Researcher: What is the target, and where does the binder sit?

Modeller: It is a PaaI family thioesterase from Paraburkholderia. The site spans two loop segments, neighbouring strands and a helix. All structures and binding outcomes here are computed, not measured.

Researcher: The target sequence is: MTPELLSSRLMAPANDASSGVPDGYTLFEHGGPYFRALGPLYTRPATAGGLIVAVRVKAAHTNPLGIAHGGMLLTLADGTLGIYLSQAPHAQRGAHVTVTTTLNSEFLSAAHVGDWLEAHARVRRNGRRIVFAECTLRVGEREVLHTSGTFLPIDR

The starting minibinder, 94 residues long, is: GSSSVEIKDNKVTYLYSGEDEEGNELEVNVILYPPNGDLDDKEAISKALDQLKEIFKEYEKTKSLAELVEALIKLQKDHKEKFQILIFIFIYEN

Predicted starting complex, target first:
Amino acid sequence: MTPELLSSRLMAPANDASSGVPDGYTLFEHGGPYFRALGPLYTRPATAGGLIVAVRVKAAHTNPLGIAHGGMLLTLADGTLGIYLSQAPHAQRGAHVTVTTTLNSEFLSAAHVGDWLEAHARVRRNGRRIVFAECTLRVGEREVLHTSGTFLPIDR
Amino acid sequence: GSSSVEIKDNKVTYLYSGEDEEGNELEVNVILYPPNGDLDDKEAISKALDQLKEIFKEYEKTKSLAELVEALIKLQKDHKEKFQILIFIFIYEN
Repeated sequence: MTPELLSSRLMAPANDASSGVPDGYTLFEHGGPYFRALGPLYTRPATAGGLIVAVRVKAAHTNPLGIAHGGMLLTLADGTLGIYLSQAPHAQRGAHVTVTTTLNSEFLSAAHVGDWLEAHARVRRNGRRIVFAECTLRVGEREVLHTSGTFLPIDR
Repeated sequence: GSSSVEIKDNKVTYLYSGEDEEGNELEVNVILYPPNGDLDDKEAISKALDQLKEIFKEYEKTKSLAELVEALIKLQKDHKEKFQILIFIFIYEN
């Protein structure tokens, strides 16, 4: 991120601080203390299926250049996937967690203070033992991060 | 489609199993979290569950995920004084 891009974004006010949470979102209080430290987090159901967990990017989320820290983005993606997959119907039959076996990420663009950053988790049925799932982080239509992985439900 | 209700861990879970308009397997988990985990307000629970039954009855007719999501968001608003309601939607492609 160049200095002129950083200073321009740091001076911009939030688009609508009085309405900071878009319609259809409710407070999301799941995921444990590490995940929730990104908060306040919000969720809404996705019209194409999946789970959306969102956050207003704050200064505390940024790296020294003033853009969202890559680790913060990964935490949002991985946490959203983990919570979503733990609610899958197969996880309810005695399984209590899903275990990540692979996680591959592509950092596609920056997210900035004031952005409404959305993590969109989706799962596709891939068989009985391995779940393939993905999470795309977006600001509007702009992709910030794409993450894909494989997951094993612990069946007990 | 079919539905089930589970009361466990100080919450109420409504699970719907059916299909989307393309025939893919659809699962929807609607979880009601009462304040302080208190499940004593049986009337509030019953009202929310009745609304859920009607929501999914209508979904069976329309097969519209967009209308389903709008109805579930309305459910969250209608019951916000009694529950935090979380909604998880799973679509499994064939």

Trial 1 changes Gln84 to Asn and Ile87 to Val, both in the binder's fourth strand. Gln84 hydrogen-bonds to the backbone of target Leu27, and Ile87 rests on target Pro45. Is this predicted to strengthen or weaken binding?

Modeller: Predicted to strengthen it. Both shorter side chains keep those contacts, so the cause is unclear. This becomes the reference, the best design so far, on which new changes are made.

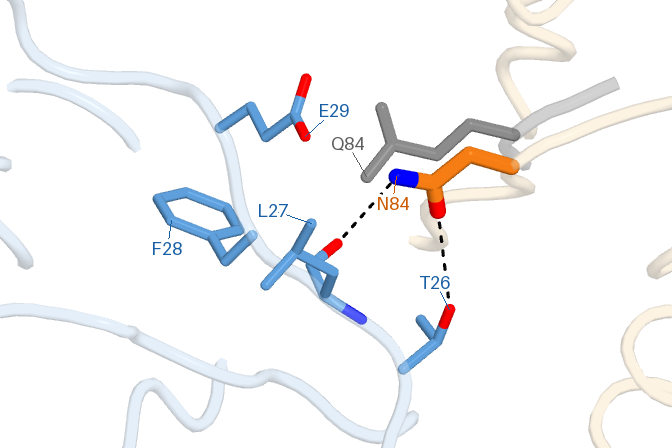
Binder Gln84 to Asn beside target Thr26 through Glu29, with the old side chain gray, the new one orange and target residues blue. Only one of the repeated predictions is pictured each time, with dashes for its possible hydrogen bonds; the text goes by what most predictions agree on, which may be fewer bonds.

Researcher: Trial 2 changes binder Pro35 to Arg, Gln76 to Met and Asn84 to Gln. Loop residue Pro35 has no lasting contact, Gln76 in the second helix grazes target Gly24, Thr26 and Pro45, and Asn84 bonds to target Leu27. Is binding impaired?

Modeller: No, predicted binding is about preserved, and the reference stays. Met76 lies against target Thr26 and Pro45, and Gln84 keeps the backbone bond, without a clear net benefit.

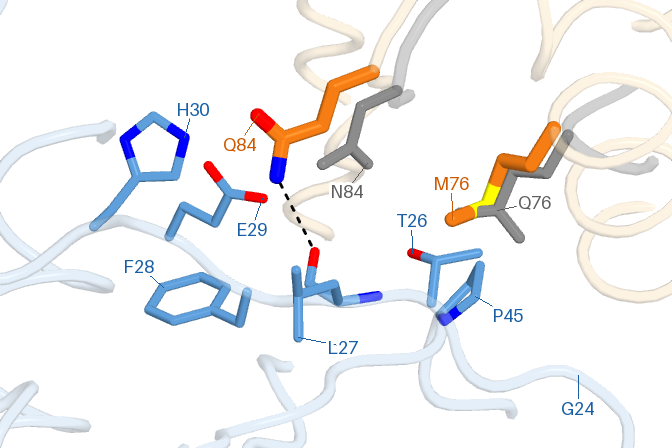
Binder Asn84 to Gln and Gln76 to Met, near target Thr26, Leu27 and Pro45.

Researcher: Trial 3 repeats Gln76 to Met and Asn84 to Gln, adding Glu27 to His and Val30 to Ile in the binder's third strand. Glu27 touches target Pro89, while Val30 has no regular partner. Does the fit improve?

Modeller: Yes, predicted binding improves, making this the reference. His27 keeps target Pro89, Met76 meets target Thr26 and Pro45, and Gln84 bonds to target His30 as well as Leu27. The difference from trial 2 could reflect His27, Ile30 or keeping Pro35.

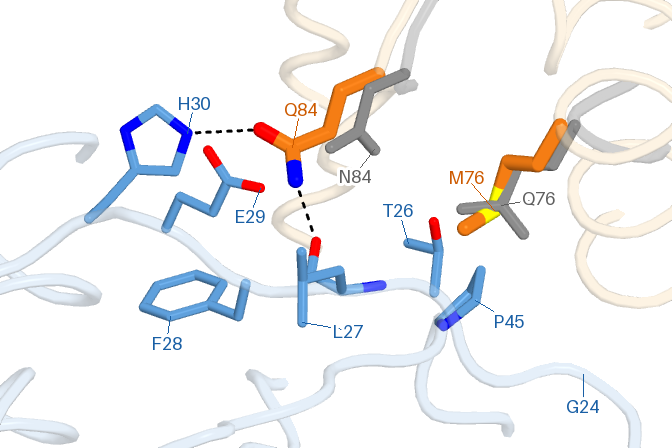
Binder Asn84 to Gln and Gln76 to Met, near target Thr26, Leu27, His30 and Pro45.

Researcher: Trial 4 changes binder Met76 to Gln, Val87 to Ile, Phe90 to Asp and Ile91 to Tyr. Met76 and Val87 share target Pro45. Further along the fourth strand, Phe90 covers target Tyr84, Gln87, Ala88 and Pro89, and Ile91 meets target Gly49. What is your verdict?

Modeller: Unfavourable; predicted binding goes down sharply. Asp90 hydrogen-bonds to target Gly50 and Tyr84, and Tyr91 to target Thr47, but most of the ring's packing disappears. The new bonds probably cannot replace it, though no change is isolated.

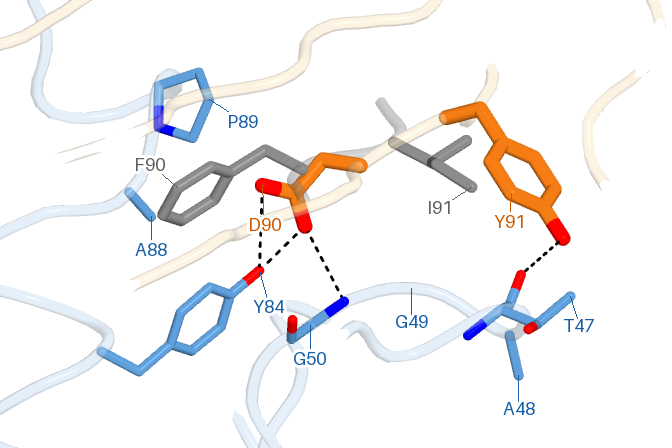
Binder Phe90 to Asp and Ile91 to Tyr, near target Thr47, Gly50 and Tyr84.

Researcher: Trial 5 changes binder Glu6 to Gln, Lys8 to Tyr, Ala66 to Leu and Phe90 to Val. The first two, in the first strand, lack steady contacts; helical Ala66 grazes target Thr47, and Phe90 covers the target's Tyr84 patch. Is binding gained or reduced?

Modeller: Greatly reduced, in the prediction. Val90 reaches target Tyr84 and Pro89 but misses Gln87 and Ala88. The other changed residues gain no contacts, suggesting that position 90 needs size as well as hydrophobicity.

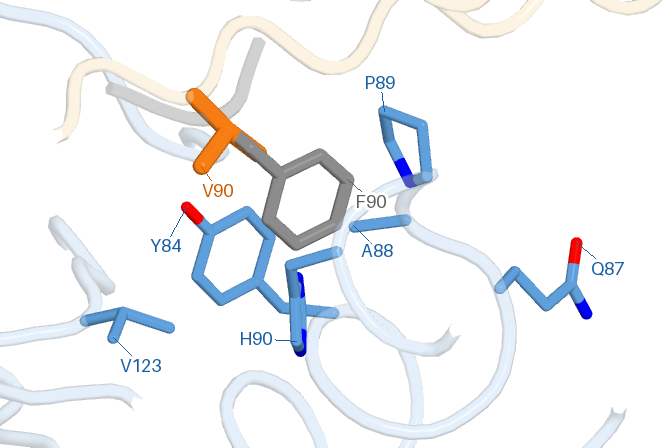
Binder Phe90 to Val, near target Tyr84, Gln87, Ala88 and Pro89.

Researcher: Trial 6 changes binder His27 to Phe, Asn29 to His, Val69 to His and Phe90 to Tyr. His27 and Phe90 share target Pro89, Asn29 bonds to target Gln87, and helical Val69 rests on target Pro45 and Thr47. Would binding be worse or better?

Modeller: Worse, as modelled. Yet Tyr90 keeps the ring's packing and adds hydrogen bonds to the target backbone, while His29 and His69 also form bonds. The contacts don't explain the loss; stripping water from the added polar groups may cost more than those bonds repay.

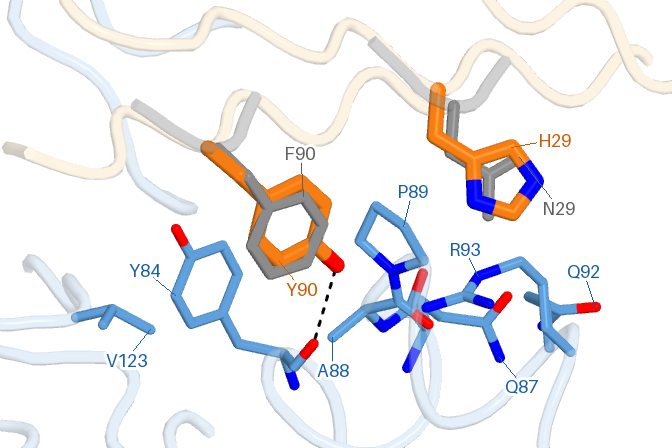
Binder Phe90 to Tyr and Asn29 to His, near target Tyr84, Gln87 and Gln92.

Researcher: Trial 7 changes Ile85 to His and Tyr92 to His in the binder's fourth strand. Ile85 brushes target Thr26, and Tyr92 spans target Pro89, Val123 and Asn126. Should binding strengthen or weaken?

Modeller: It is predicted to weaken greatly. His92 retains only target Pro89. His85 gains a backbone bond with target Thr26, but binder Gln84 loses its bond to target Leu27. The smaller ring's reduced coverage at 92 may contribute.

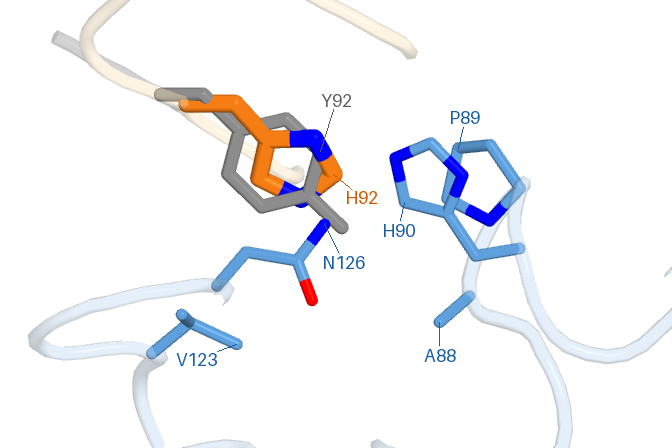
Binder Tyr92 to His, near target Pro89, Val123 and Asn126.

Researcher: Trial 8 changes binder Lys77 to Gln and Phe88 to Trp. Helical Lys77 forms a salt bridge with target Asp23, and fourth-strand Phe88 nestles among target Leu51, Ile83, Tyr84 and Gln87. Is binding impaired?

Modeller: Yes, predicted binding is severely impaired, and no reliable bound arrangement emerges. Tryptophan might be too bulky, or the lost charge might matter; the two cannot be separated.

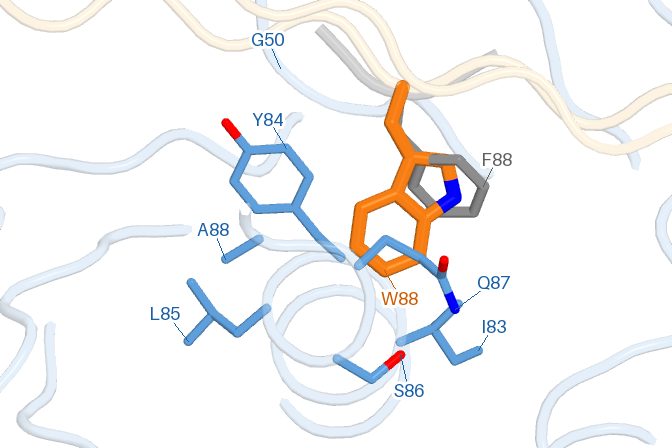
Binder Phe88 to Trp, overlaid on the reference pose near target Ile83, Tyr84 and Gln87.

Researcher: Trial 9 changes binder Gln84 to His, Leu86 to Gln, Ile89 to Leu and Phe90 to Leu. Gln84 bonds to target Leu27 and His30, and Leu86 touches target Phe28 and His30. Ile89's backbone bonds to target Gly50 and Tyr84, beside Phe90's patch. Does the fit improve?

Modeller: No, predicted binding worsens greatly, and the binder's placement is too uncertain to read contacts. Losing the ring at 90 is one plausible cause among several along this strand.

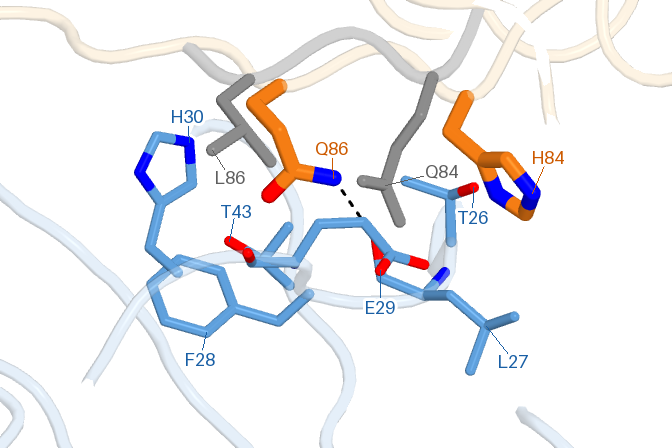
Binder Leu86 to Gln and Gln84 to His, near target Leu27, Phe28 and His30.

Researcher: Trial 10 changes binder Leu15 to Met, Leu86 to Ala and Phe88 to Gln. Second-strand Leu15 has no steady partner, Leu86 touches target Phe28 and His30, and Phe88 sits among target Leu51, Ile83, Tyr84 and Gln87. What is the verdict?

Modeller: Unfavourable; computed binding drops steeply. Ala86 keeps only target Phe28, and Gln88 only target Gln87. A polar amide is probably a poor substitute for a ring against that largely hydrophobic surface, although Ala86 may share the blame.

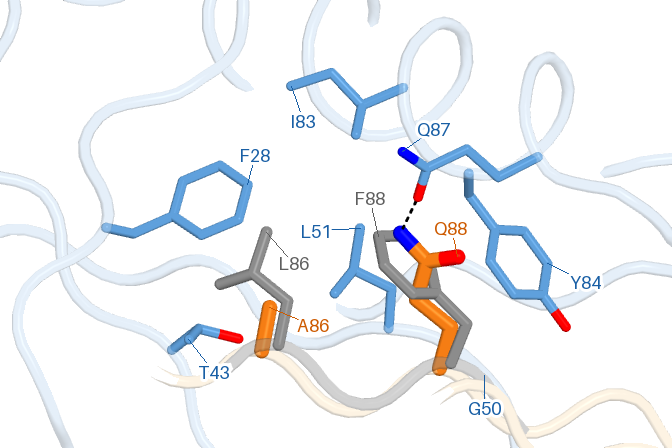
Binder Phe88 to Gln and Leu86 to Ala, near target Phe28, Leu51, Ile83 and Tyr84.

Researcher: Trial 11 changes binder Phe56 to Leu, Gln84 to Lys, Leu86 to Gln and Phe90 to Asp. Phe56, in the first helix, has no lasting target contact; Gln84 and Leu86 hold the target's His30 loop, and Phe90 its Tyr84 patch. Is binding gained or reduced?

Modeller: Predicted to be much reduced, with no dependable pose. Putting a charge in place of the ring at 90 probably hurts, and Leu56 might also disturb the binder's fold.

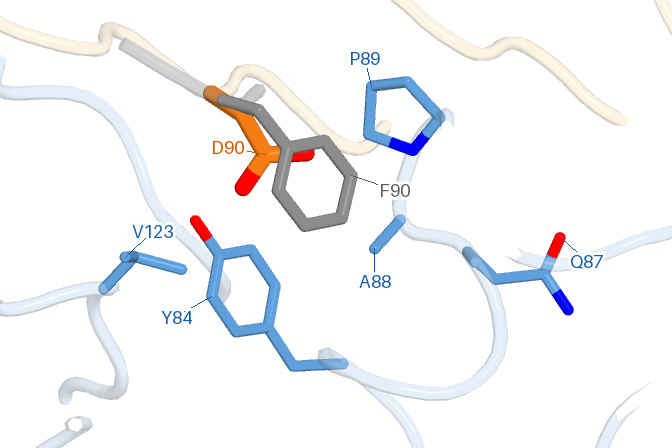
Binder Phe90 to Asp, overlaid on the reference pose near target Tyr84, Ala88 and Pro89.

Researcher: Trial 12 changes binder Leu65 to Ile in the second helix, plus Val87 to Leu and Ile91 to Val. The old residues touch target Thr47, Pro45 and Gly49, respectively. Would binding be worse or better?

Modeller: Far worse, by prediction. Leu87 still meets target Pro45, but Ile65 and Val91 lose their contacts. Binder Val69 and Met76 lose some packing, and Lys77 its salt bridge. Even these conservative changes may shift the helix against the target.

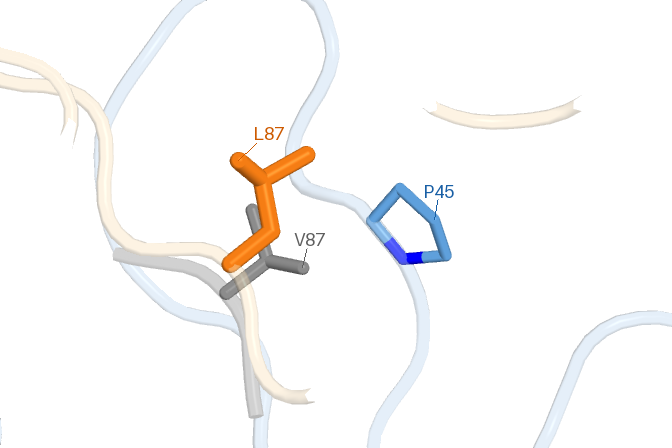
Binder Val87 to Leu, beside target Pro45.

Researcher: Trial 13 changes binder Leu15 to Lys and Phe90 to Asp. Leu15 lacks a steady contact, while Phe90 covers target Tyr84, Gln87, Ala88 and Pro89. Is stronger or weaker binding predicted?

Modeller: Much weaker binding is predicted. Asp90 hydrogen-bonds to target Tyr84 and His90, but binder Ile89 loses its backbone bond to target Tyr84, as in trial 4. Aspartate again seems ill suited, though Lys15 could contribute.

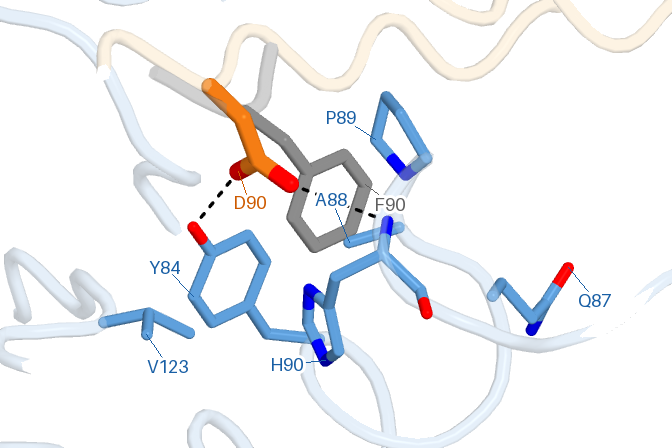
Binder Phe90 to Asp, near target Tyr84, Pro89 and His90.

Researcher: Trial 14 changes binder His27 to Trp and Val87 to Arg. The old residues rest on target Pro89 and Pro45, respectively. Does complementarity improve?

Modeller: No, predicted binding worsens sharply, and the binder cannot be placed with confidence. A long, charged arginine may not fit where valine meets proline, but the bulky tryptophan could also interfere.

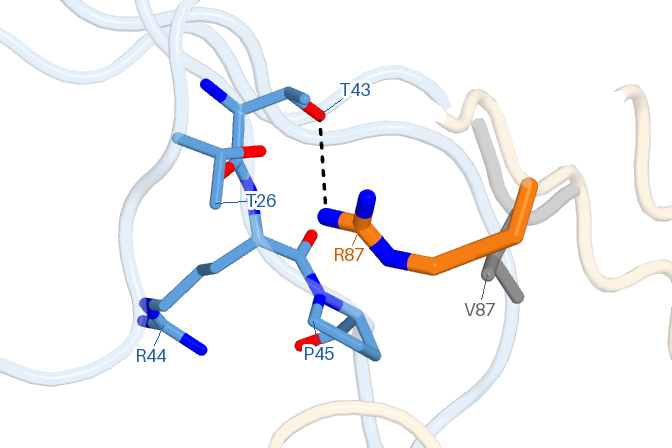
Binder Val87 to Arg, near target Thr26, Thr43, Arg44 and Pro45.

Researcher: Trial 15 changes binder His27 to Tyr and Gln84 to Phe. His27 touches target Pro89, and Gln84 bonds to target Leu27 and His30. How do you judge it?

Modeller: Neutral; predicted binding is roughly flat, so the reference stays. Tyr27 keeps target Pro89, and Phe84 lies against target Leu27 and Glu29. That packing may offset the lost hydrogen bonds.

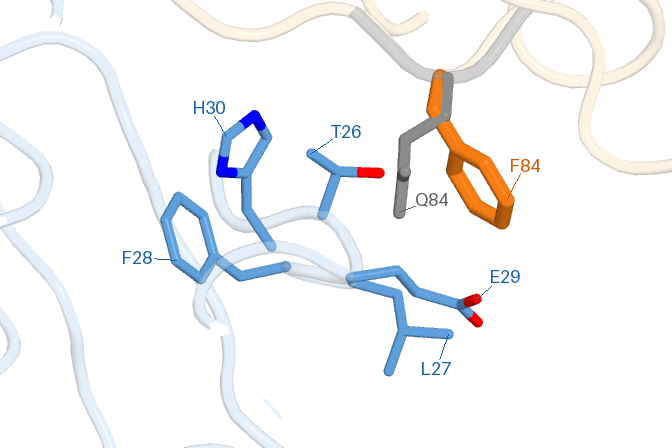
Binder Gln84 to Phe, near target Leu27, Glu29 and His30.

Researcher: Trial 16 changes binder Leu65 to Ala, Met76 to Gln, Gln84 to Asn and Leu86 to Gln. Leu65 touches target Thr47, Met76 meets target Thr26 and Pro45, and the other two hold the target's His30 loop. Is binding gained or reduced?

Modeller: Neither; predicted binding is about unchanged, and the reference stands. Gln76 keeps its partners, while Ala65 only brushes target Thr47. Asn84 and Gln86 both hydrogen-bond to target Leu27 and Glu29, suggesting that this loop's accessible backbone accommodates amides.

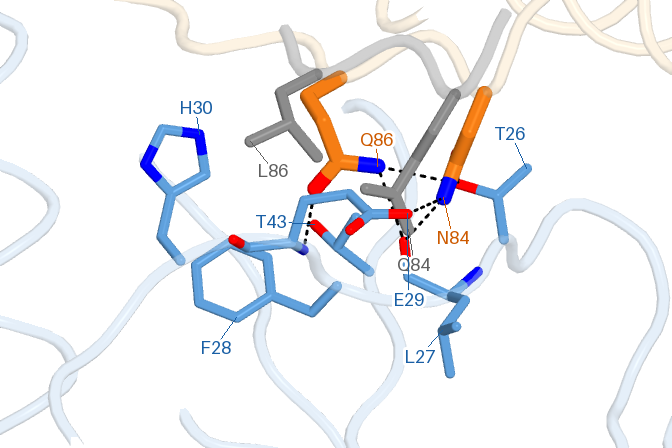
Binder Leu86 to Gln and Gln84 to Asn, near target Leu27 through His30.

Researcher: Trial 17 changes binder Leu72 to Phe, Leu75 to Ala and Ile91 to Val. In the second helix, Leu72 grazes target Pro45 and Leu75 has no regular contact; Ile91 meets target Gly49. Would binding be worse or better?

Modeller: Better, as predicted, and this becomes the reference. Phe72 still only grazes target Pro45, and Val91 brushes target Gly49 and Val123. Binder Gln84 gains a bond and packing with target Thr26, while binder Leu86 leaves target His30. Repacking within the binder may be responsible, but no single change earns the credit.

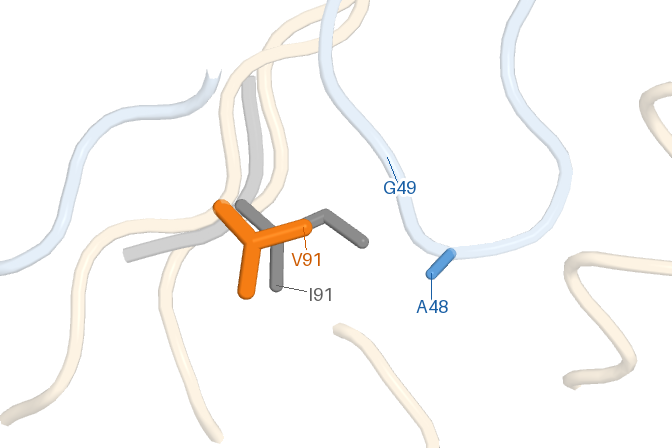
Binder Ile91 to Val, near target Ala48 and Gly49.

Researcher: Which design is best overall?

Modeller: The one from trial 17, with a confidently modelled interface and far better predicted binding than the start. It carries forward His27, Ile30, Phe72, Ala75, Met76, Val87 and Val91, with position 84 back at Gln.

Its sequence is: GSSSVEIKDNKVTYLYSGEDEEGNELHVNIILYPPNGDLDDKEAISKALDQLKEIFKEYEKTKSLAELVEAFIKAMKDHKEKFQILVFIFVYEN

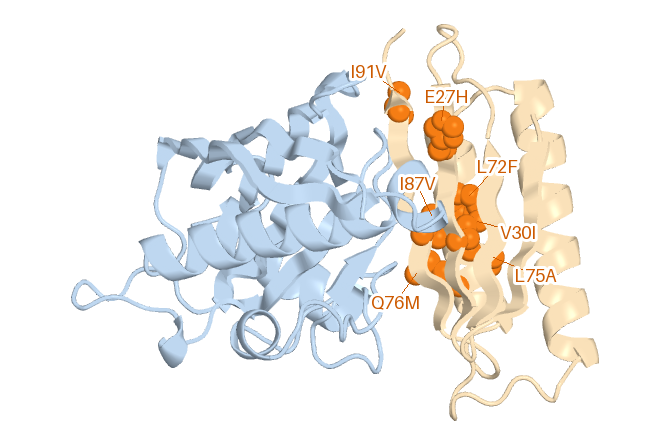
The whole final complex, with the target pale blue, the binder pale orange and side chains that differ from the start as orange spheres.

Researcher: What does this target want from a binder?

Modeller: The predictions favor an aromatic face on the binder's fourth strand: Phe88 against target Leu51, Tyr84 and Gln87, Phe90 across target Tyr84 and Gln87 through Pro89, and Tyr92 on target Pro89, Val123 and Asn126. Between the rings, binder Ile89 supplies backbone bonds to target Gly50 and Tyr84. Around target Pro45 they favor nonpolar binder residues, a compact Val87 with helical Val69, Ile73 and Met76, while binder Lys77 pairs with target Asp23.

Other binder positions look more forgiving. In some combinations, 27 accepts His or Tyr, 76 Met or Gln, 84 Gln, Asn or Phe, and 86 Leu or Gln.

Because the changes come in groups, each warning is an inference. The predictions argue against shrinking the three rings or making them more polar, enlarging Phe88, and putting Leu or Arg at binder position 87. At the target's Tyr84 patch, they favor keeping broad nonpolar packing over adding hydrogen bonds.